# Nanobody variants against a STAS domain-containing protein

The target is a STAS domain-containing protein from Nitrospirota.

Target sequence: MMTEPSGTNTPQAQAENPRHLAPIGDLSIFEAGEFKEALVKLMANEGLVSLDLSNVDRVDTAAIQLMLAARKQARMLVMGIPEDLQDKLKQLGFTGQLSE

Starting nanobody, numbered sequentially rather than by an antibody scheme: AVQLQASGGGFVQPGGSLRLSCAASGFTFSRAFMGWFRQAPGKEREFVSAILSRDGNTYYADSVKGRFTISRDNSKNTVYLQMNSLRAEDTATYYCARFGKFAALGPGSEYGVDVWGQGTQVTVSS

Folding the sequences together gives this model.
């Protein structure tokens, strides 16, 4: 079983993984590798983490699938979902699955 | 050329206030995520605060929440940090920063910065 370190704080204040991620601009297949890496770092934290989508522009299916998978693996608050992304999620049959 | 120029540092007594400014040039400021970091002598640079472009959402490190306020003025391409109720542990060089495409906020967020400004010294001492 893959478990994230829980409550681990070292005295050196090592650069811990961020608990809040706010992508800027397009989240397309071209950004998917970097986005996946950023999500993995976010999910390495135990407890609630947040993903702020208020500043994304275009989001393709690859990025949507990455975010849905991340929500299955971590306690993730997804916020600021733009209206055009909400419409796309409805079109694809995922209504509420990022925000639940 | 992209430039971030921080100013407003100085010496202040505990409990005092300072306001830092960071003038930005060479990029579309209104779309940028901006933030402040600080580095005390002998310590790693740490996240202080960030302000996002579209909604103006703000984020603060726990150590400064309630005492510091980040703001921006897009007409002046400037981000501000109002620091109230200053303490000795706030003594540090403060750096203005622009975040890259994946703005990571909080601890570890310095690796998400793509442009650093010059630092401005804040010293809180009696």
């Amino acid at each position: 079983m893959m478990t994230e370190p829980s409550g681990t704080n070292t005295p050196q204040a090592q650069a811990e993984n961020p608990r809040h991620l706010a992508p800027i601009g397009d989240l397309s297949i071209f950004e998917a590798g970097e986005f996946k890496e950023a999500l993995v770092k976010l999910m390495a934290n135990e407890g609630l983490v947040s993903l702020d989508l208020s500043n994304v522009d275009r989001v393709d299916t690859a990025a949507i699938q990455l975010m849905l998978a991340a929500r299955k693996q971590a306690r993730m608050l997804v916020m600021g979902i733009p209206e055009d992304l909400q419409d796309k999620l409805k079109q694809l049959g995922f209504t509420g699955q990022l925000s639940e | 050329a992209v430039q971030l120029q921080a100013s407003g540092g100085g010496f202040v007594q505990p409990g005092g206030s300072l306001r830092l400014s960071c003038a930005a040039s060479g990029f579309t400021f209104s779309r940028a995520f901006m933030g402040w970091f600080r580095q005390a002598p002998g310590k790693e640079r740490e996240f202080v605060s960030a302000i996002l472009s579209r909604d103006g959402n703000t984020y603060y490190a726990d150590s400064v929440k309630g005492r510091f306020t980040i703001s921006r003025d897009n007409s002046k391409n400037t981000v501000y940090l109002q620091m109230n109720s200053l303490r000795a542990e706030d003594t540090a060089t403060y750096y203005c920063a622009r975040f890259g495409k994946f703005a990571a906020l909080g601890p570890g967020s310095e690796y998400g910065v793509d442009v650093w400004g010059q630092g401005t010294q804040v010293t809180v001492s009696s």

All structures and binding effects here are computed predictions, not experimental findings.

Design 1. The binder's Ser53, in CDR2, hydrogen-bonds to the target's Asn55. Does lysine in place of Ser53 strengthen or weaken the complex? Prediction: It strengthens it. Lysine keeps the hydrogen bond and also rests against Asn55. Elsewhere, binder Arg54 loses contacts with target Asn55 and Val56, while binder Tyr111 picks up target Pro18 and Lys41, so the benefit may come from this wider adjustment. This becomes the parent sequence, on which further edits build.

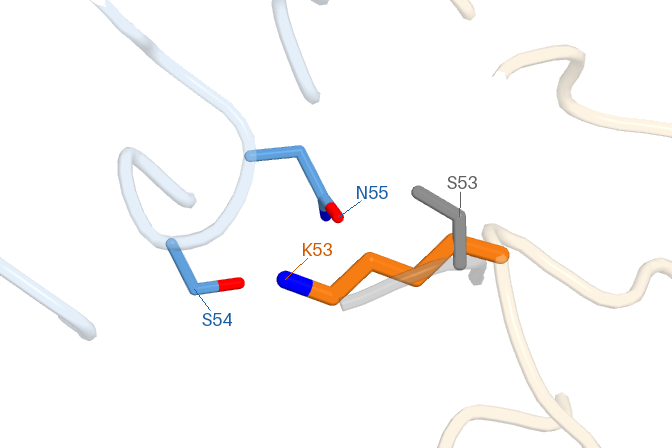
Lysine (orange) in place of Ser53 (gray), with target Ser54 and Asn55 in blue. Only one of the repeated predictions is pictured each time, with dashes for its possible hydrogen bonds; some don't hold up in repeat predictions, and the text doesn't count them.

Design 2. In CDR3, Gly100 grazes target Ile24, and Gly108 grazes target Glu16 and Pro18. With tyrosine in place of Gly100 and serine in place of Gly108, is binding stronger or weaker? Prediction: Much weaker. The model finds no reliable binding arrangement. Glycine permits tight turns and close approaches that this loop may need, but neither edit can be blamed individually.

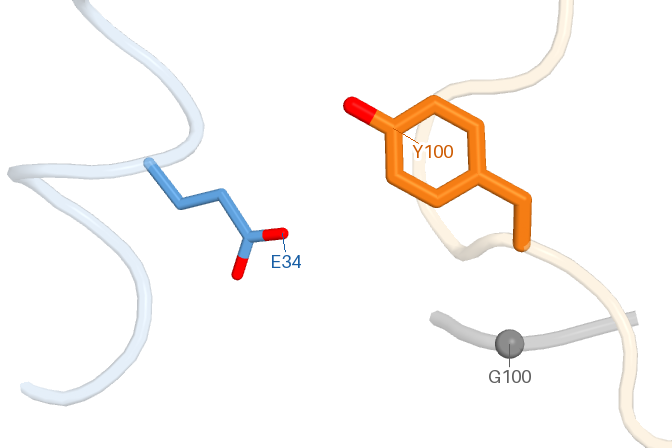
Tyrosine in place of Gly100, with target Glu34.

Design 3. Phe102, in CDR3, nestles among target Pro23, Leu27, Glu34, Phe35 and Ala38. Suppose the binder has valine in place of Phe102: what happens to binding? Prediction: It probably weakens. The resulting complex is too uncertain to read contacts from. Valine is also hydrophobic, but is plausibly too short to fill the space the ring occupies.

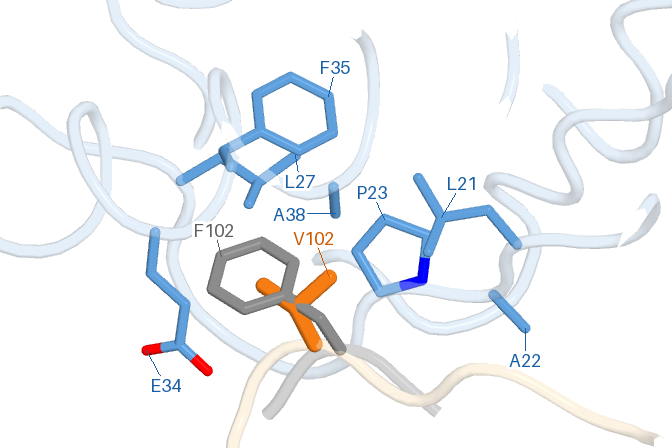
Valine in place of Phe102, with target residues including Pro23, Leu27, Glu34, Phe35 and Ala38.

Design 4. The binder's Leu52, in CDR2, lightly brushes the target's Asp52 and Asn55. How does asparagine in place of Leu52 affect complex formation? Prediction: Complex formation is disfavoured. A polar side chain might seem to suit these polar neighbours, but the binder cannot be placed with confidence, and leucine's faint contacts do not explain the loss.

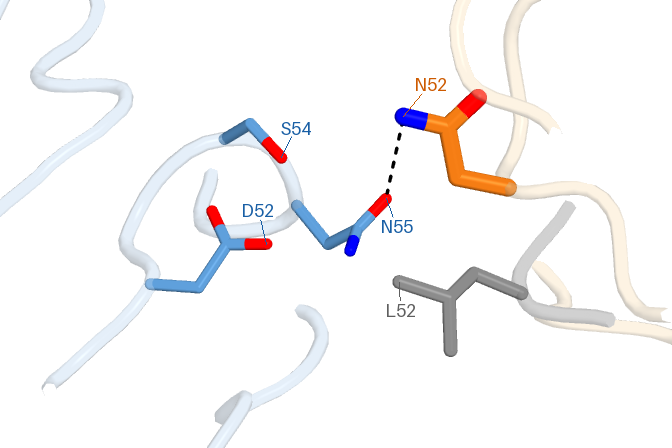
Asparagine in place of Leu52, with target Asp52, Ser54 and Asn55.

Design 5. Leu52 only skims target Asp52 and Asn55, while Ala103, in CDR3, shares a backbone hydrogen bond with target Ala22. Is there any cause for concern with tyrosine in place of Leu52 and methionine in place of Ala103? Prediction: Yes, binding is expected to worsen. Tyr52 meets target Ile24 and Asn55 and hydrogen-bonds to Asp57 and the Gly25 backbone. Met103 keeps the backbone bond and leans on Ala22 and Ile24. However, the binder shifts, and its Leu105 and Tyr111 lose their packing against target His20 and Lys41. The added bulk may buy local contacts at the expense of overall fit, though the two edits cannot be separated.

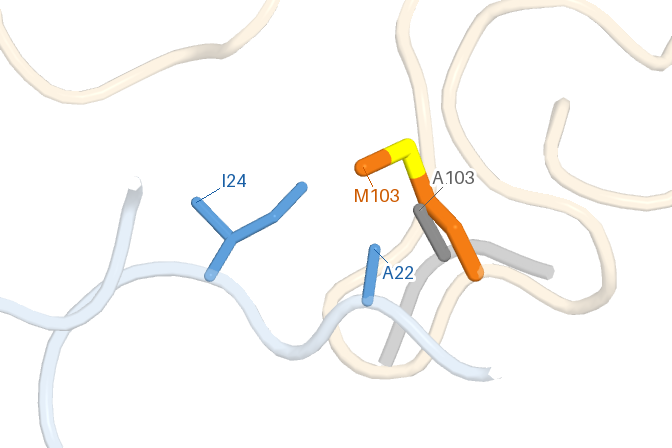
Methionine in place of Ala103, with target Ala22 and Ile24.

Design 6. Gly108, in CDR3, makes only glancing contact with target Glu16 and Pro18. Does valine in place of Gly108 strengthen or weaken the complex? Prediction: It weakens it greatly. No dependable structure of the complex emerges. The loop may need glycine's small size or backbone freedom here, which would also fit the serine-containing pair in design 2.

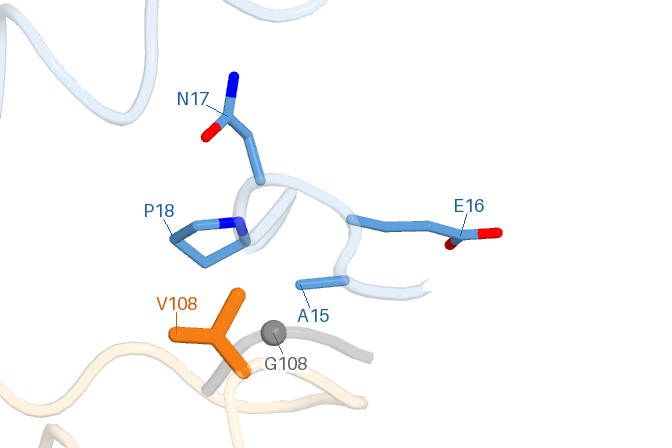
Valine in place of Gly108, with target Ala15, Glu16, Asn17 and Pro18.

Design 7. Next door, Pro107 sits just within reach of target Glu16, Asn17 and Pro18. Pick the word for binding with tryptophan in place of Pro107: stronger or weaker? Prediction: Far weaker. The binder's placement becomes uncertain. Proline restricts the backbone and may hold CDR3 in shape, whereas tryptophan removes that restraint and demands much more room.

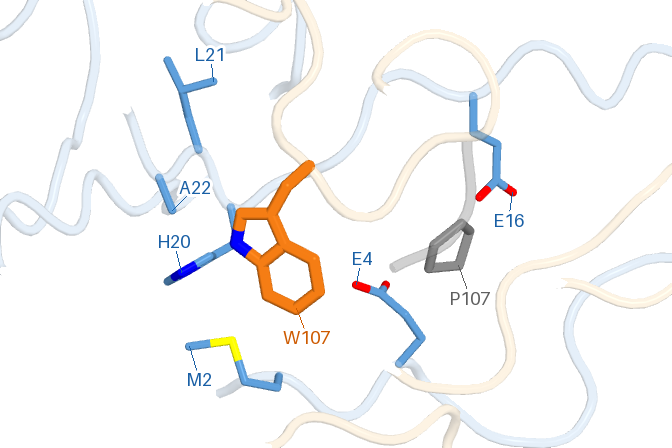
Tryptophan in place of Pro107, overlaid on the parent's pose, with target residues including Glu16, His20, Leu21 and Ala22.

Design 8. Lys101, in CDR3, bonds backbone to backbone with target Ile24 and lies against target Glu31, forming a salt bridge. Suppose we have leucine in place of Lys101: what happens to binding? Prediction: It probably weakens sharply. There is no trustworthy pose to inspect. Leucine could in principle keep the backbone bond, so the likely loss is the positive charge facing an acidic target helix.

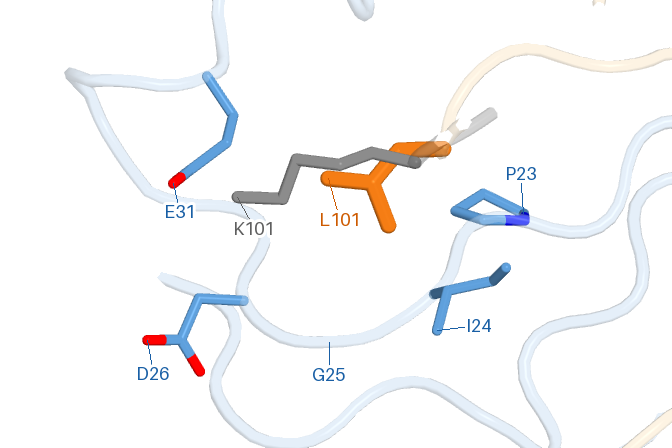
Leucine in place of Lys101, overlaid on the parent's pose, with target residues including Ile24, Asp26 and Glu31.

Design 9. Gly112, in CDR3, has no consistent contact with the target. What does tyrosine in place of Gly112 do to complex formation? Prediction: Complex formation is strongly favoured. The ring settles against target Pro18, Leu21 and Ala38. Binder Phe102 also gains target Leu21, and binder Pro107 gains Glu16, although a few other contacts lapse. Tyrosine probably covers a hydrophobic patch that glycine cannot reach. This design becomes the parent sequence.

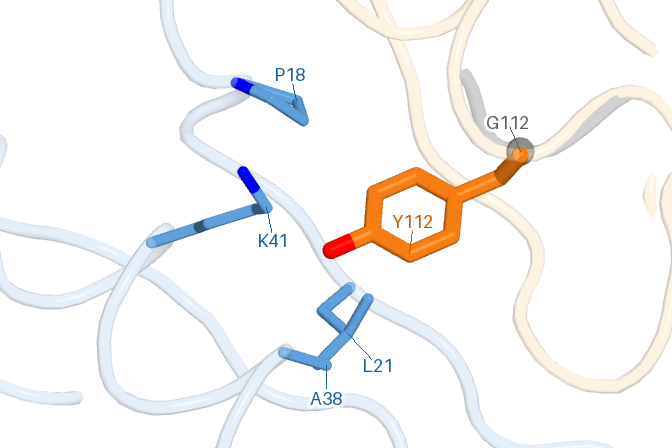
Tyrosine in place of Gly112, with the old binder overlaid on the new pose beside target Pro18, Leu21, Ala38 and Lys41.

Design 10. Ala104, in CDR3, rests on target Pro18. Is there any cause for concern with leucine in place of Ala104? Prediction: Yes, binding is expected to be much worse. Leucine reaches target Leu21 and Leu42 instead. Some contacts appear in other loops, but binder Tyr112 loses Leu21, Pro107 loses Glu16 and Tyr111 loses Lys41. The larger side chain may compete with Tyr112 for the same surface.

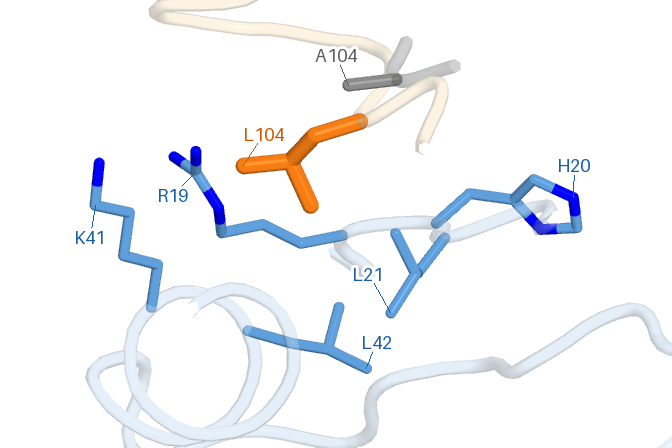
Leucine in place of Ala104, with the old binder overlaid on the new pose beside target residues including Leu21, Lys41 and Leu42.

Design 11. Phe33, in CDR1, lies against target Ile24 and Asn55. Does histidine in place of Phe33 strengthen or weaken the complex? Prediction: It weakens it. Histidine touches the same two residues, but binder Arg31 loses its salt bridge to target Asp57. A ring that stays bulky while becoming more polar may be a poor partner for Ile24.

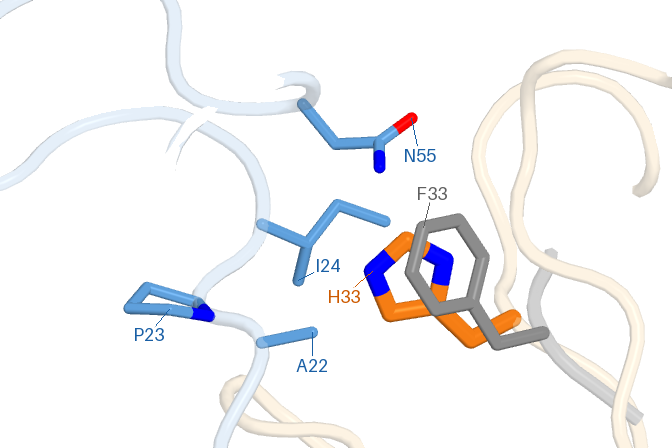
Histidine in place of Phe33, with target Ala22, Pro23, Ile24 and Asn55.

Design 12. Ser109, in CDR3, just brushes target Pro18. With alanine in place of Ser109, is binding stronger or weaker? Prediction: Neither; it is about equal. Alanine makes the same faint contact, suggesting that the hydroxyl contributes little. The parent sequence is unchanged.

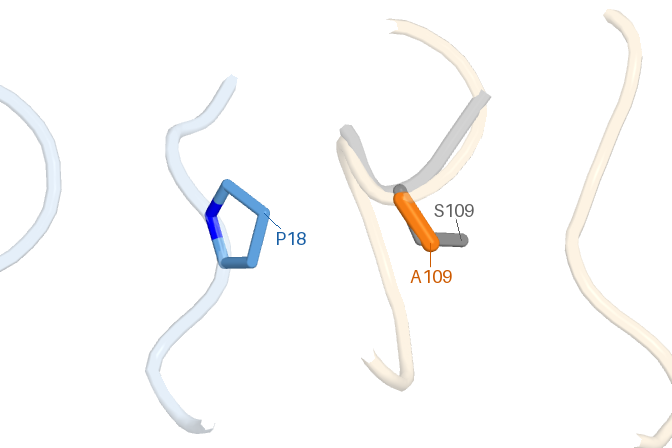
Alanine in place of Ser109, with target Pro18.

Design 13. In the current parent sequence, Lys53 hydrogen-bonds to target Ser54 and lies along Ser54 and Asn55. Suppose CDR2 has alanine in place of Lys53: what happens to binding? Prediction: Probably little change at all. Alanine makes no lasting contact, but binder Arg54 gains a salt bridge to target Asp57, which may compensate. The parent sequence keeps lysine.

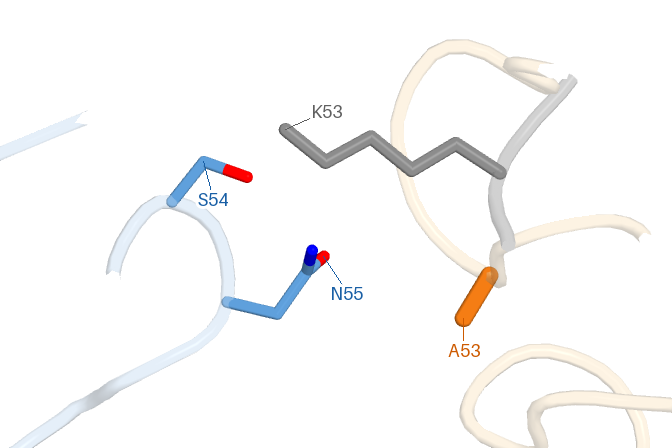
Alanine in place of Lys53, with target Ser54 and Asn55.

Design 14. Phe33 contacts target Ile24 and Asn55, and Ser109 grazes target Pro18. How do alanine in place of Phe33 and alanine in place of Ser109 together affect complex formation? Prediction: Complex formation is favoured. Ala33 keeps only Ile24, and Ala109 still grazes Pro18. Binder Lys53 gains a backbone hydrogen bond to target Asn55 and a salt bridge to target Asp57, while binder Asn57 bonds to target Ser54. Since the edit at 109 is neutral alone, position 33 probably drives the gain, perhaps because removing the ring lets CDR2 settle better. Both edits enter the parent sequence.

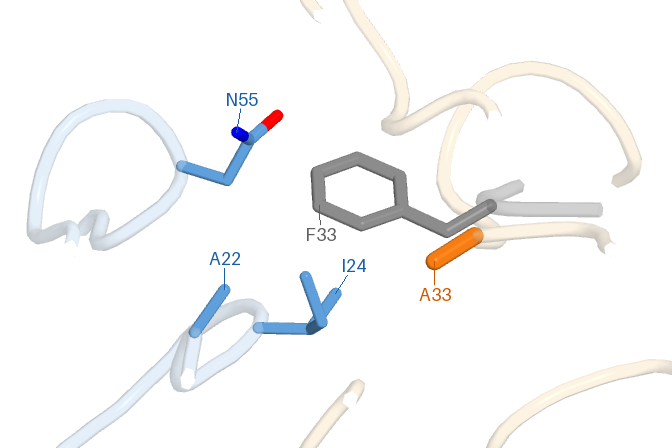
Alanine in place of Phe33, with target Ala22, Ile24 and Asn55.

Design 15. Lys53 now rests against and hydrogen-bonds to target Asn55, and pairs with the charge of target Asp57. Is there any cause for concern with serine in place of Lys53? Prediction: No, it seems to leave binding alone. Serine lacks the salt bridge but still bonds to Asn55, and binder Phe102 loses target Leu27. Lysine's advantage in design 1 apparently depends on the surrounding sequence. The edit is not carried forward.

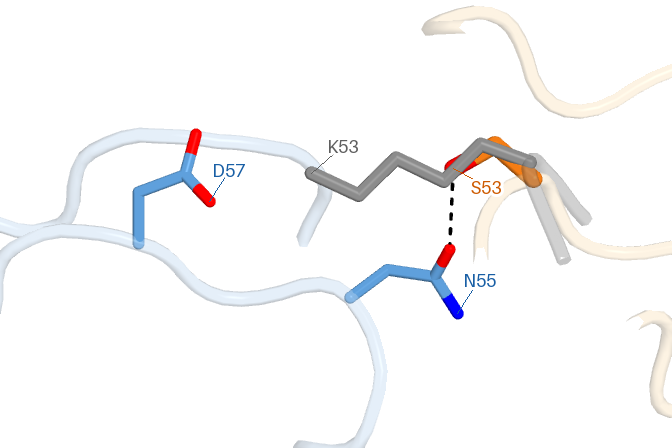
Serine in place of Lys53, with target Asn55 and Asp57.

Design 16. Ala103, in CDR3, holds its backbone bond to target Ala22 and touches target Ile24. Does tyrosine in place of Ala103 strengthen or weaken the complex? Prediction: It weakens it greatly. Tyrosine keeps both contacts and adds packing against Ala22, but binder Ala33 loses Ile24, and Lys53 loses its packing and backbone bond with target Asn55. The ring may wedge the neighbouring loops away, which is consistent with the methionine-containing pair in design 5.

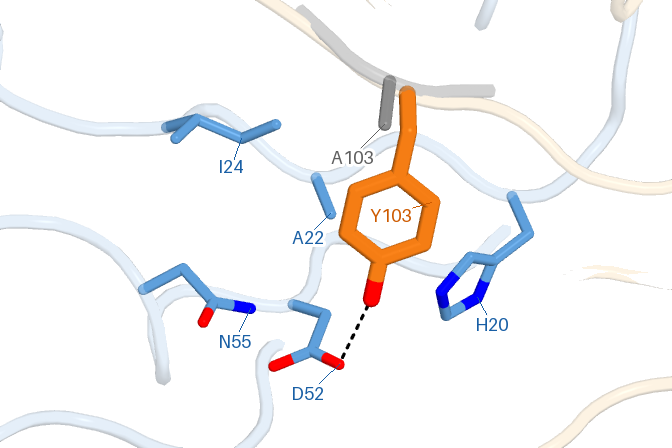
Tyrosine in place of Ala103, with target His20, Ala22, Ile24, Asp52 and Asn55.

Design 17. Tyr111, in CDR3, leans on target Lys41. Pick the word for binding with methionine in place of Tyr111: stronger or weaker? Prediction: Neither; it is about the same. Methionine contacts target Pro18 instead, apparently an even trade. The parent sequence keeps tyrosine.

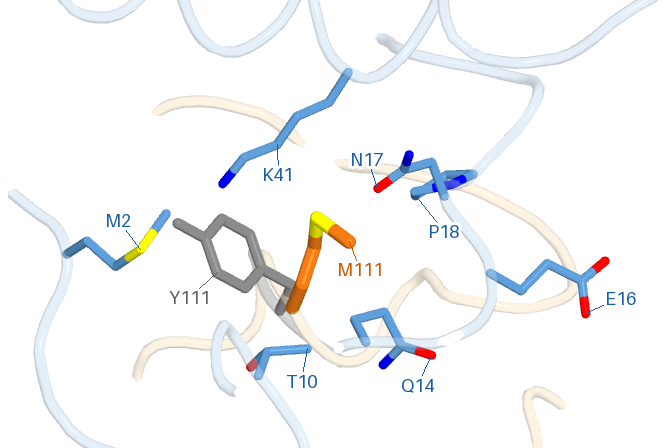
Methionine in place of Tyr111, with target residues including Glu16, Asn17, Pro18 and Lys41.

The best design overall is design 14, with a confidently modelled interface and far better predicted binding than the start. It carries alanine in place of Phe33, lysine in place of Ser53, alanine in place of Ser109 and tyrosine in place of Gly112.

Final sequence: AVQLQASGGGFVQPGGSLRLSCAASGFTFSRAAMGWFRQAPGKEREFVSAILKRDGNTYYADSVKGRFTISRDNSKNTVYLQMNSLRAEDTATYYCARFGKFAALGPGAEYYVDVWGQGTQVTVSS

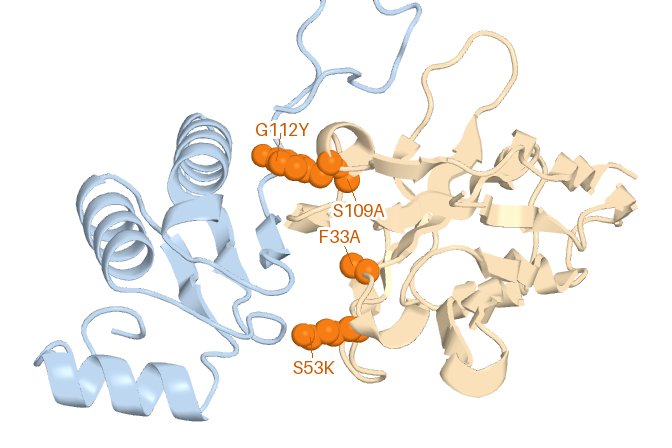
The whole final complex, with the target pale blue, the binder pale orange and the side chains that differ from the start as orange spheres.

So what does this target want? The predictions favour an interface carried by CDR3, with binder residues 101, 103 and 105 bonded backbone to backbone with target Ile24, Ala22 and His20. Around that spine, they favour a positive side chain at 101 facing target Glu31 or Glu34, an aromatic ring at 102 between the target's strand and helix, and another at 112 covering Pro18, Leu21 and Ala38. CDR2 adds polar contacts, from binder Lys53 to target Asn55 and Asp57, from Asn57 to target Ser54, and from Tyr59 to target Asp52.

The predictions also favour keeping things small at binder positions 33, 103 and 104, where alanine does best, and retaining Leu52, Pro107 and Gly108. Gly100 may matter too, but is tested only in a pair. Positions 53, 109 and 111 tolerate the alternatives tried in the later designs. Avoid removing the charge at 101, shrinking the ring at 102, or adding bulk at 103 and 104, where new local contacts come with lost ones elsewhere and weaker predicted binding.